Designing a minibinder against a bacterial DUF309 protein

The target is a DUF309 domain-containing protein from bacteria.

Target sequence: MREDTEHLEVAYREGLRLFNAGHYWHAHEQWEYCWLRVEGEAATFYKAIIQTAAALVKWQQGNRRGLALNWAKSRQRLLSLPRHYQGLDLVKLRQAMDALDDGASEAPPVLMVVQ

Starting binder sequence: SFDTEKHTPVDDVMLEFLDAKNMKQVDGVVAKVIKAVEANKELTDEEKQYHYDEAATVRAYLAAK

Predicted starting complex, target first:
Amino acid sequence: MREDTEHLEVAYREGLRLFNAGHYWHAHEQWEYCWLRVEGEAATFYKAIIQTAAALVKWQQGNRRGLALNWAKSRQRLLSLPRHYQGLDLVKLRQAMDALDDGASEAPPVLMVVQ
Amino acid sequence: SFDTEKHTPVDDVMLEFLDAKNMKQVDGVVAKVIKAVEANKELTDEEKQYHYDEAATVRAYLAAK
């Protein structure tokens, strides 16, 4: 299934904006659009950031178990990808989420695209 | 916004589509979504239809892969 590359990029970047604004469930909706229209490594990437957003929804609710369960799934997916993917540093993402999950930080990740 | 006020157990079931590896598992998730919607007494008819439509959309895209 082929999709308009511009529309995929718009949804990806809108998801990043929503995520960085703390609107994690809405970010997931944008990235679900992307996930359903891509294959292979890109599909794994979108599953990972969708699951990260889900973990952060649970974190916002004070649900530490929900945070841990969702993050564990995403973490496994992120480990299968190159460090840099679609302009994101996935090692930095994992480090921020690990610190949040461990209780070492209360600062959620900020997703910055580097060209 | 549904991000923090209306995130429900149905949304948790919807995430299971990410793990489905074949259409049997996809249809299993659809059935779980329907059951979760039916069990939730606080959903309006519009909210129920939203979940049914979303599950059907996800199924359609996964079936085409």

All structures and binding effects described here were predicted by computer, and none was measured.

1. The first design combined E5R+M14H+E54R. Binder residues E5 and M14 had no lasting contact with the target, while E54 sat near the target's E32, acid beside acid. The trio was expected to enhance affinity and was carried forward. R5 formed a salt bridge with target E29 and a backbone hydrogen bond with H26, R54 bridged to E32 and hydrogen-bonded to H28, and H14 found no partner. Matching positive charges to an acidic patch probably helped, though no single change could be credited.

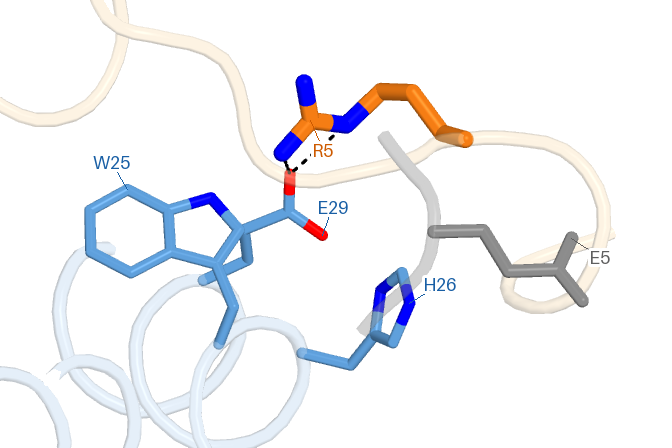
E5R beside target W25, H26 and E29, with the old binder overlaid on the new pose, the old side chain in gray, the new one in orange and target residues in blue. Here and below, any dashes link polar atoms that lie close in one sampled model; only those that persist from model to model count as bonds in the text.

2. Next came Y61L, in the binder's third helix. The tyrosine had rested against target L36 and R37 and hydrogen-bonded to R37. Predicted affinity was about the same, so Y61 stayed. Leucine kept only the L36 contact, suggesting that the link to R37 contributed little.

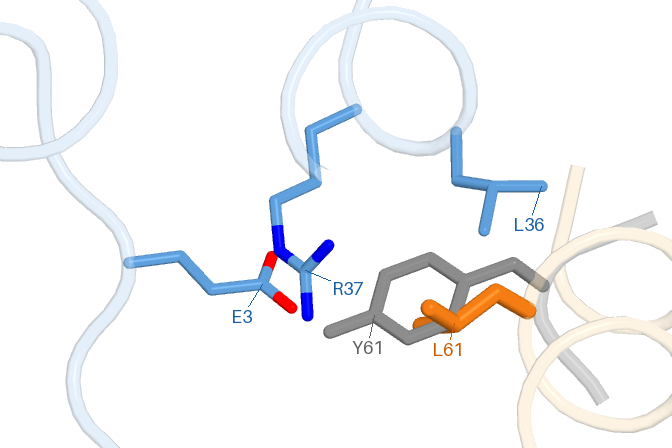
Y61L with target E3, L36 and R37.

3. Y50R+H51W altered two neighbors in the same helix. Y50 had hydrogen-bonded to target E29, and H51 had no regular partner. The modelled interaction got stronger, making this the best design so far. Neither new side chain held on to the target, but the binder's H14 now touched and hydrogen-bonded to target E32, and its R54 added a salt bridge to E29. The benefit may have been indirect.

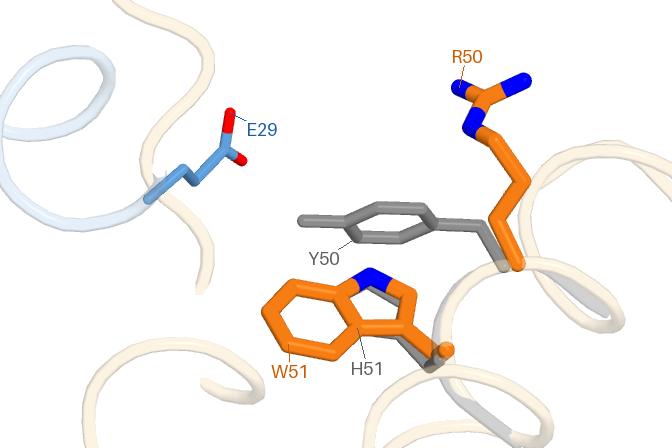
Y50R+H51W with target E29.

4. Y61L was tried again on this new background, where the tyrosine still touched target L36 and R37. Once more the predicted binding hardly moved, and the change was set aside. Leucine again reached only L36, supporting the idea that a nonpolar contact was enough here.

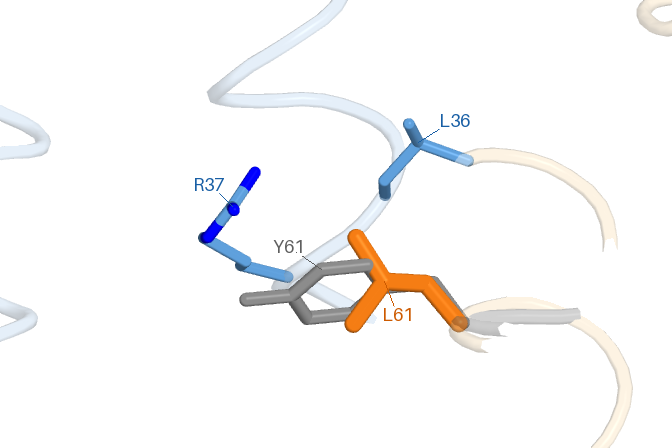
Y61L beside target L36 and R37.

5. R54V+V58T+K65L ran along the binder's last helix and tail. R54 had engaged target H28, E29 and E32, V58 had nestled against E32, W35 and L36, and K65 had hydrogen-bonded to the backbone of L36 and V38. The result was a large predicted loss, and the design was dropped. V54 touched nothing consistently, T58 kept only W35, and L65 leaned on E39. Losing polar links and nonpolar packing together probably did the damage, in unknown shares.

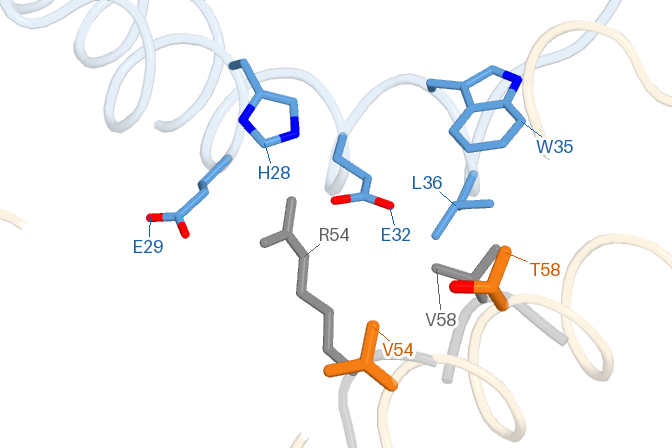
V58T and R54V with target H28, E29, E32, W35 and L36.

6. F2A shrank a side chain in the binder's opening loop that had lain against the target's L18 and H23. Affinity was predicted to stay level, and F2 was retained. Alanine gave up both contacts and made a backbone hydrogen bond with target H26, so the ring appeared dispensable.

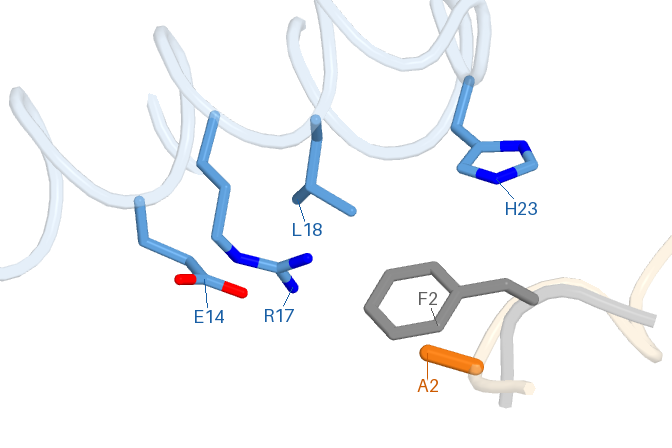
F2A near target E14, R17, L18 and H23.

7. F2L replaced the same ring, with its contacts to target L18 and H23, by a branched side chain. This design was expected to bind about as well as the best design so far and was not adopted. Leucine touched target L18 and made the backbone bond with H26. Having more nonpolar bulk than alanine brought no evident reward.

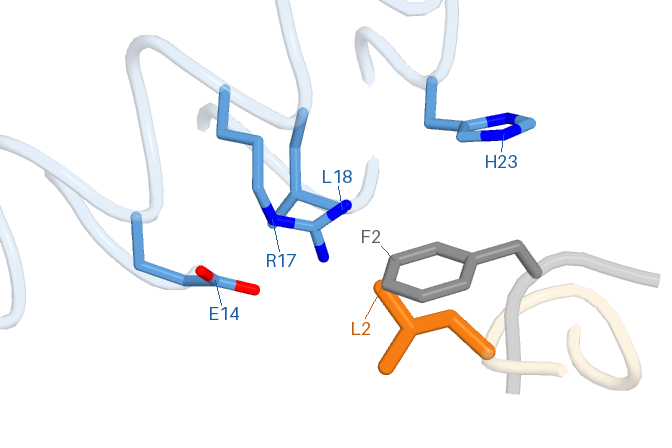
F2L near target E14, R17, L18 and H23.

8. R50Y restored the original tyrosine in place of an arginine with no stable target contact. The design was predicted to bind more tightly and became the best design so far. Y50 lay against target E29 and hydrogen-bonded to it and to W25, while the binder's F2 and T4 also settled against W25. A ring with a hydroxyl seemed to suit this spot. The design differed from the first only by H51W, so tryptophan, which now touched target W25, could be credited with the predicted advance between those two.

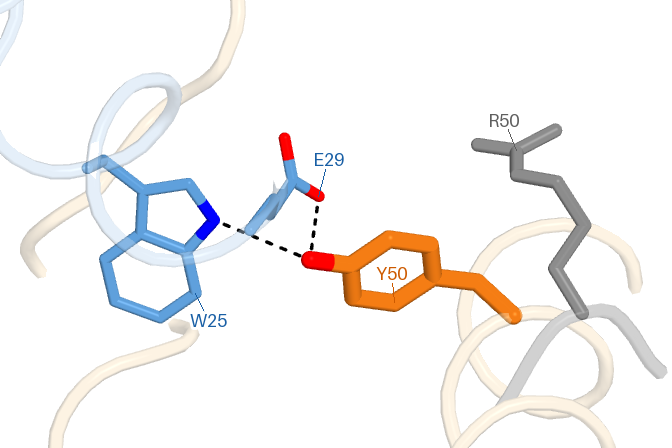
R50Y with target W25 and E29.

9. D11E+F17Y made two conservative swaps in the binder's first helix. D11 had touched target W25 and hydrogen-bonded to H28, and F17 had rested on W35. The modelled interaction was essentially unchanged, and neither swap was kept. E11 preserved both links and lay against H28 as well, while Y17 stayed on W35. Similar chemistry apparently did a similar job.

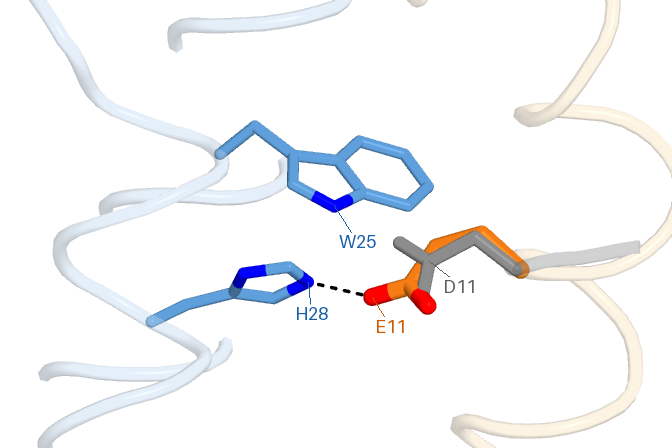
D11E with target W25 and H28.

10. R5K+R54N changed two binder arginines. By now R5 lay against target Q61, and R54 held a salt bridge with E32. There was no clear predicted gain or loss, so both arginines remained. K5 only grazed Q61, and N54 had no persistent partner. The salt bridge to E32 therefore did not look indispensable, at least alongside K5.

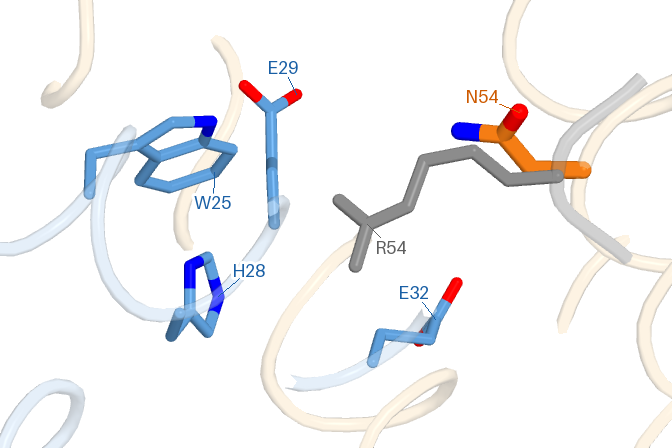
R54N near target W25, H28, E29 and E32.

11. F2K+F17V replaced two binder phenylalanines, F2 against target W25 and H26, and F17 against W35. The pair was expected to reduce affinity and was discarded. K2 made only a backbone hydrogen bond with H26, V17 still reached W35, and the binder's T4 lost its hold on target W25 and Q61. Since position 2 had tolerated alanine earlier, poorer coverage of W35 by the small valine was a plausible cause, although the new charge could also have mattered.

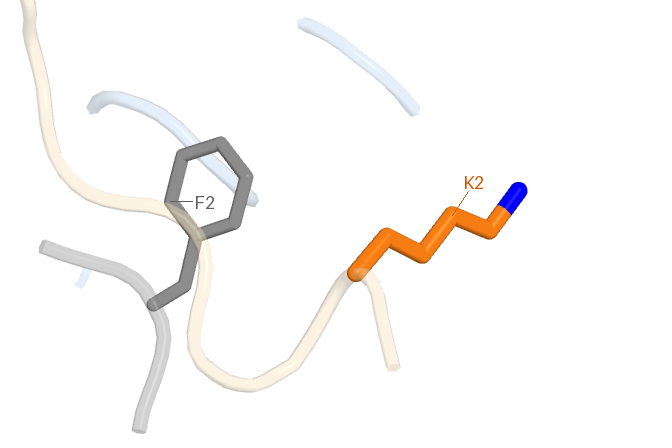
F2K, with the old binder overlaid on the new pose and no target residue near enough to be drawn.

12. D11T+Y50D took one aspartate away and added another. Binder D11 had contacted target W25 and H28, and Y50 had hydrogen-bonded to W25 and E29. This was expected to be a weaker binder and went no further. T11 kept W25 but lost H28, and D50 made no dependable contact. Giving up the tyrosine and placing an acid near target E29 probably hurt, though D11T may have contributed.

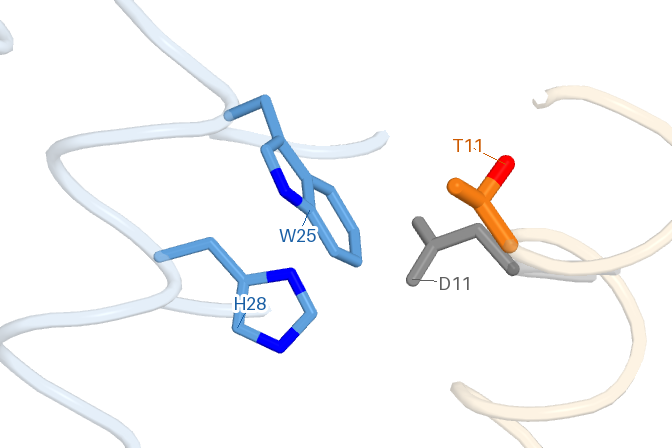
D11T with target W25 and H28.

13. R54H, on its own, replaced the binder arginine that bridged to target E32. The design was predicted to bind far more weakly, and R54 stayed. Histidine managed a hydrogen bond to E32, while the binder's F2 and T4 came away from target W25. The missing salt bridge was not a sufficient explanation, because the design with N54 had lacked it too. The ring may have fitted awkwardly, but the contacts left the size of the drop unexplained.

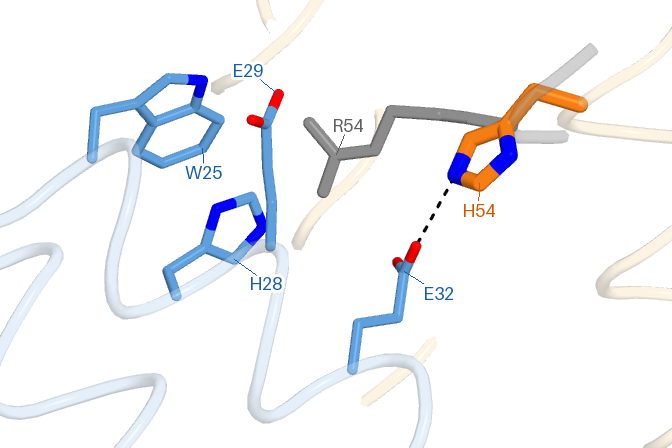
R54H with target W25, H28, E29 and E32.

14. In T8A+D11M+Y61L, the outgoing binder residues had touched target K58 (T8), W25 and H28 (D11), and L36 and R37 (Y61). Predicted affinity held roughly steady, and the best design so far stood. A8 just brushed W25, K58 and Q61, L61 kept L36, and M11 spread across W25, A54 and V57. Methionine's nonpolar contacts may have made up for the lost hydrogen bond to H28.

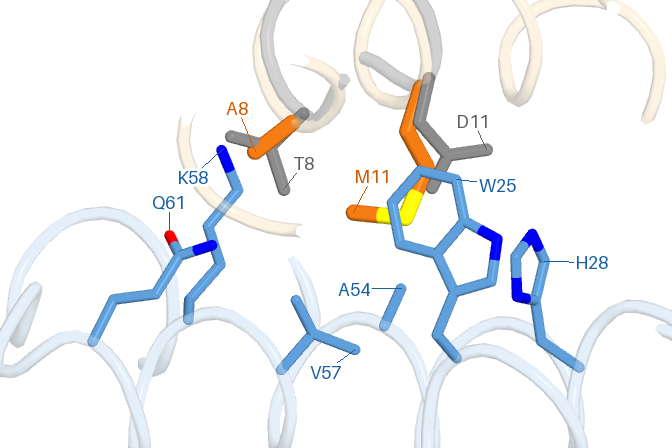
D11M and T8A with target W25, H28, A54, V57, K58 and Q61.

15. H7F+F17H+K65L touched both ends of the interface. Binder H7 had leaned on target W25 and F17 on W35, while K65 had bonded to the backbone of L36 and V38. The modelled interaction got much weaker, and the design was abandoned. The binder could not be placed reliably on the target, so there were no new contacts to interpret. K65L had now appeared in two large predicted losses, though never alone.

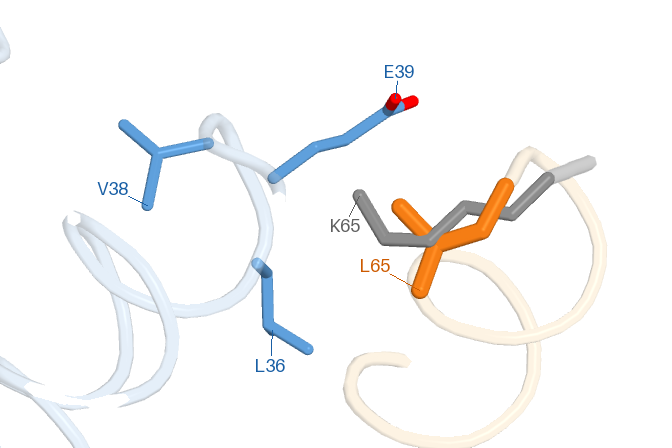
K65L near target L36, V38 and E39, with the variant overlaid on the earlier design's pose.

16. F2M put a flexible side chain in place of the binder ring lying on target W25 and H26. No real shift in affinity was predicted, and F2 was kept. Methionine held on to W25 alone, again suggesting that this position accepted a range of nonpolar residues.

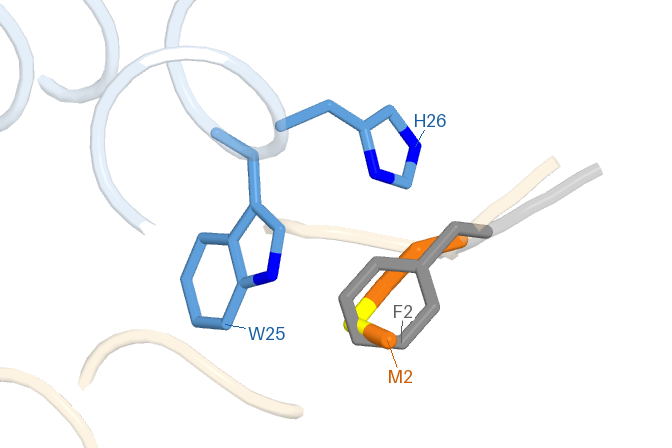
F2M with target W25 and H26.

The best overall was design 8, which carried E5R+M14H+H51W+E54R and was predicted to bind far more tightly than the starting binder, with a confidently modelled interface.

Final binder sequence: SFDTRKHTPVDDVHLEFLDAKNMKQVDGVVAKVIKAVEANKELTDEEKQYWYDRAATVRAYLAAK

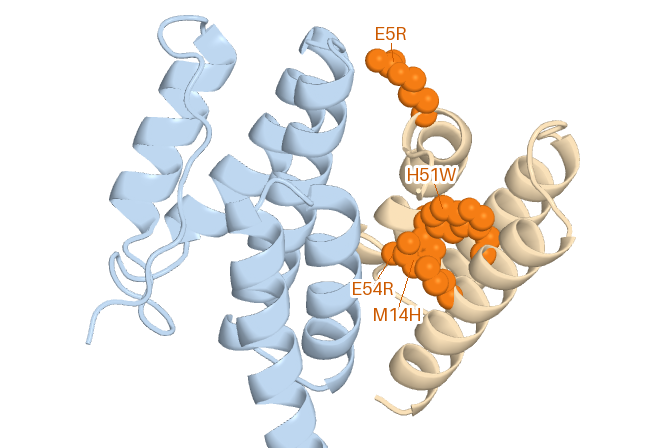
The whole final complex, with the target in pale blue, the binder in pale orange and side chains that differ from the start as orange spheres.

The predictions favored a binder that covered the target's two tryptophans, W25 and W35. At W25, the best-supported choices were binder Y50, which also hydrogen-bonded to target E29, and W51. Around target W35 and L36, the binder presented nonpolar F17, L18, V58 and L62, with tyrosine also tolerated at 17.

They also favored complementary charge. Binder R54 and H14 faced target E32, while binder D12 paired with target K58, and D19 with K73 and R77, although these two aspartates were never varied. Binder positions 2 and 61 accepted other nonpolar side chains, and position 11 took glutamate or methionine in combination with other changes.

The clearest thing to avoid was histidine at binder position 54, and arginine at 50 was predicted to be poorer than tyrosine. With less certainty, because these changes came in groups, the predictions argued against an acid at 50, valine or histidine at 17, threonine at 58, and trading K65 for leucine.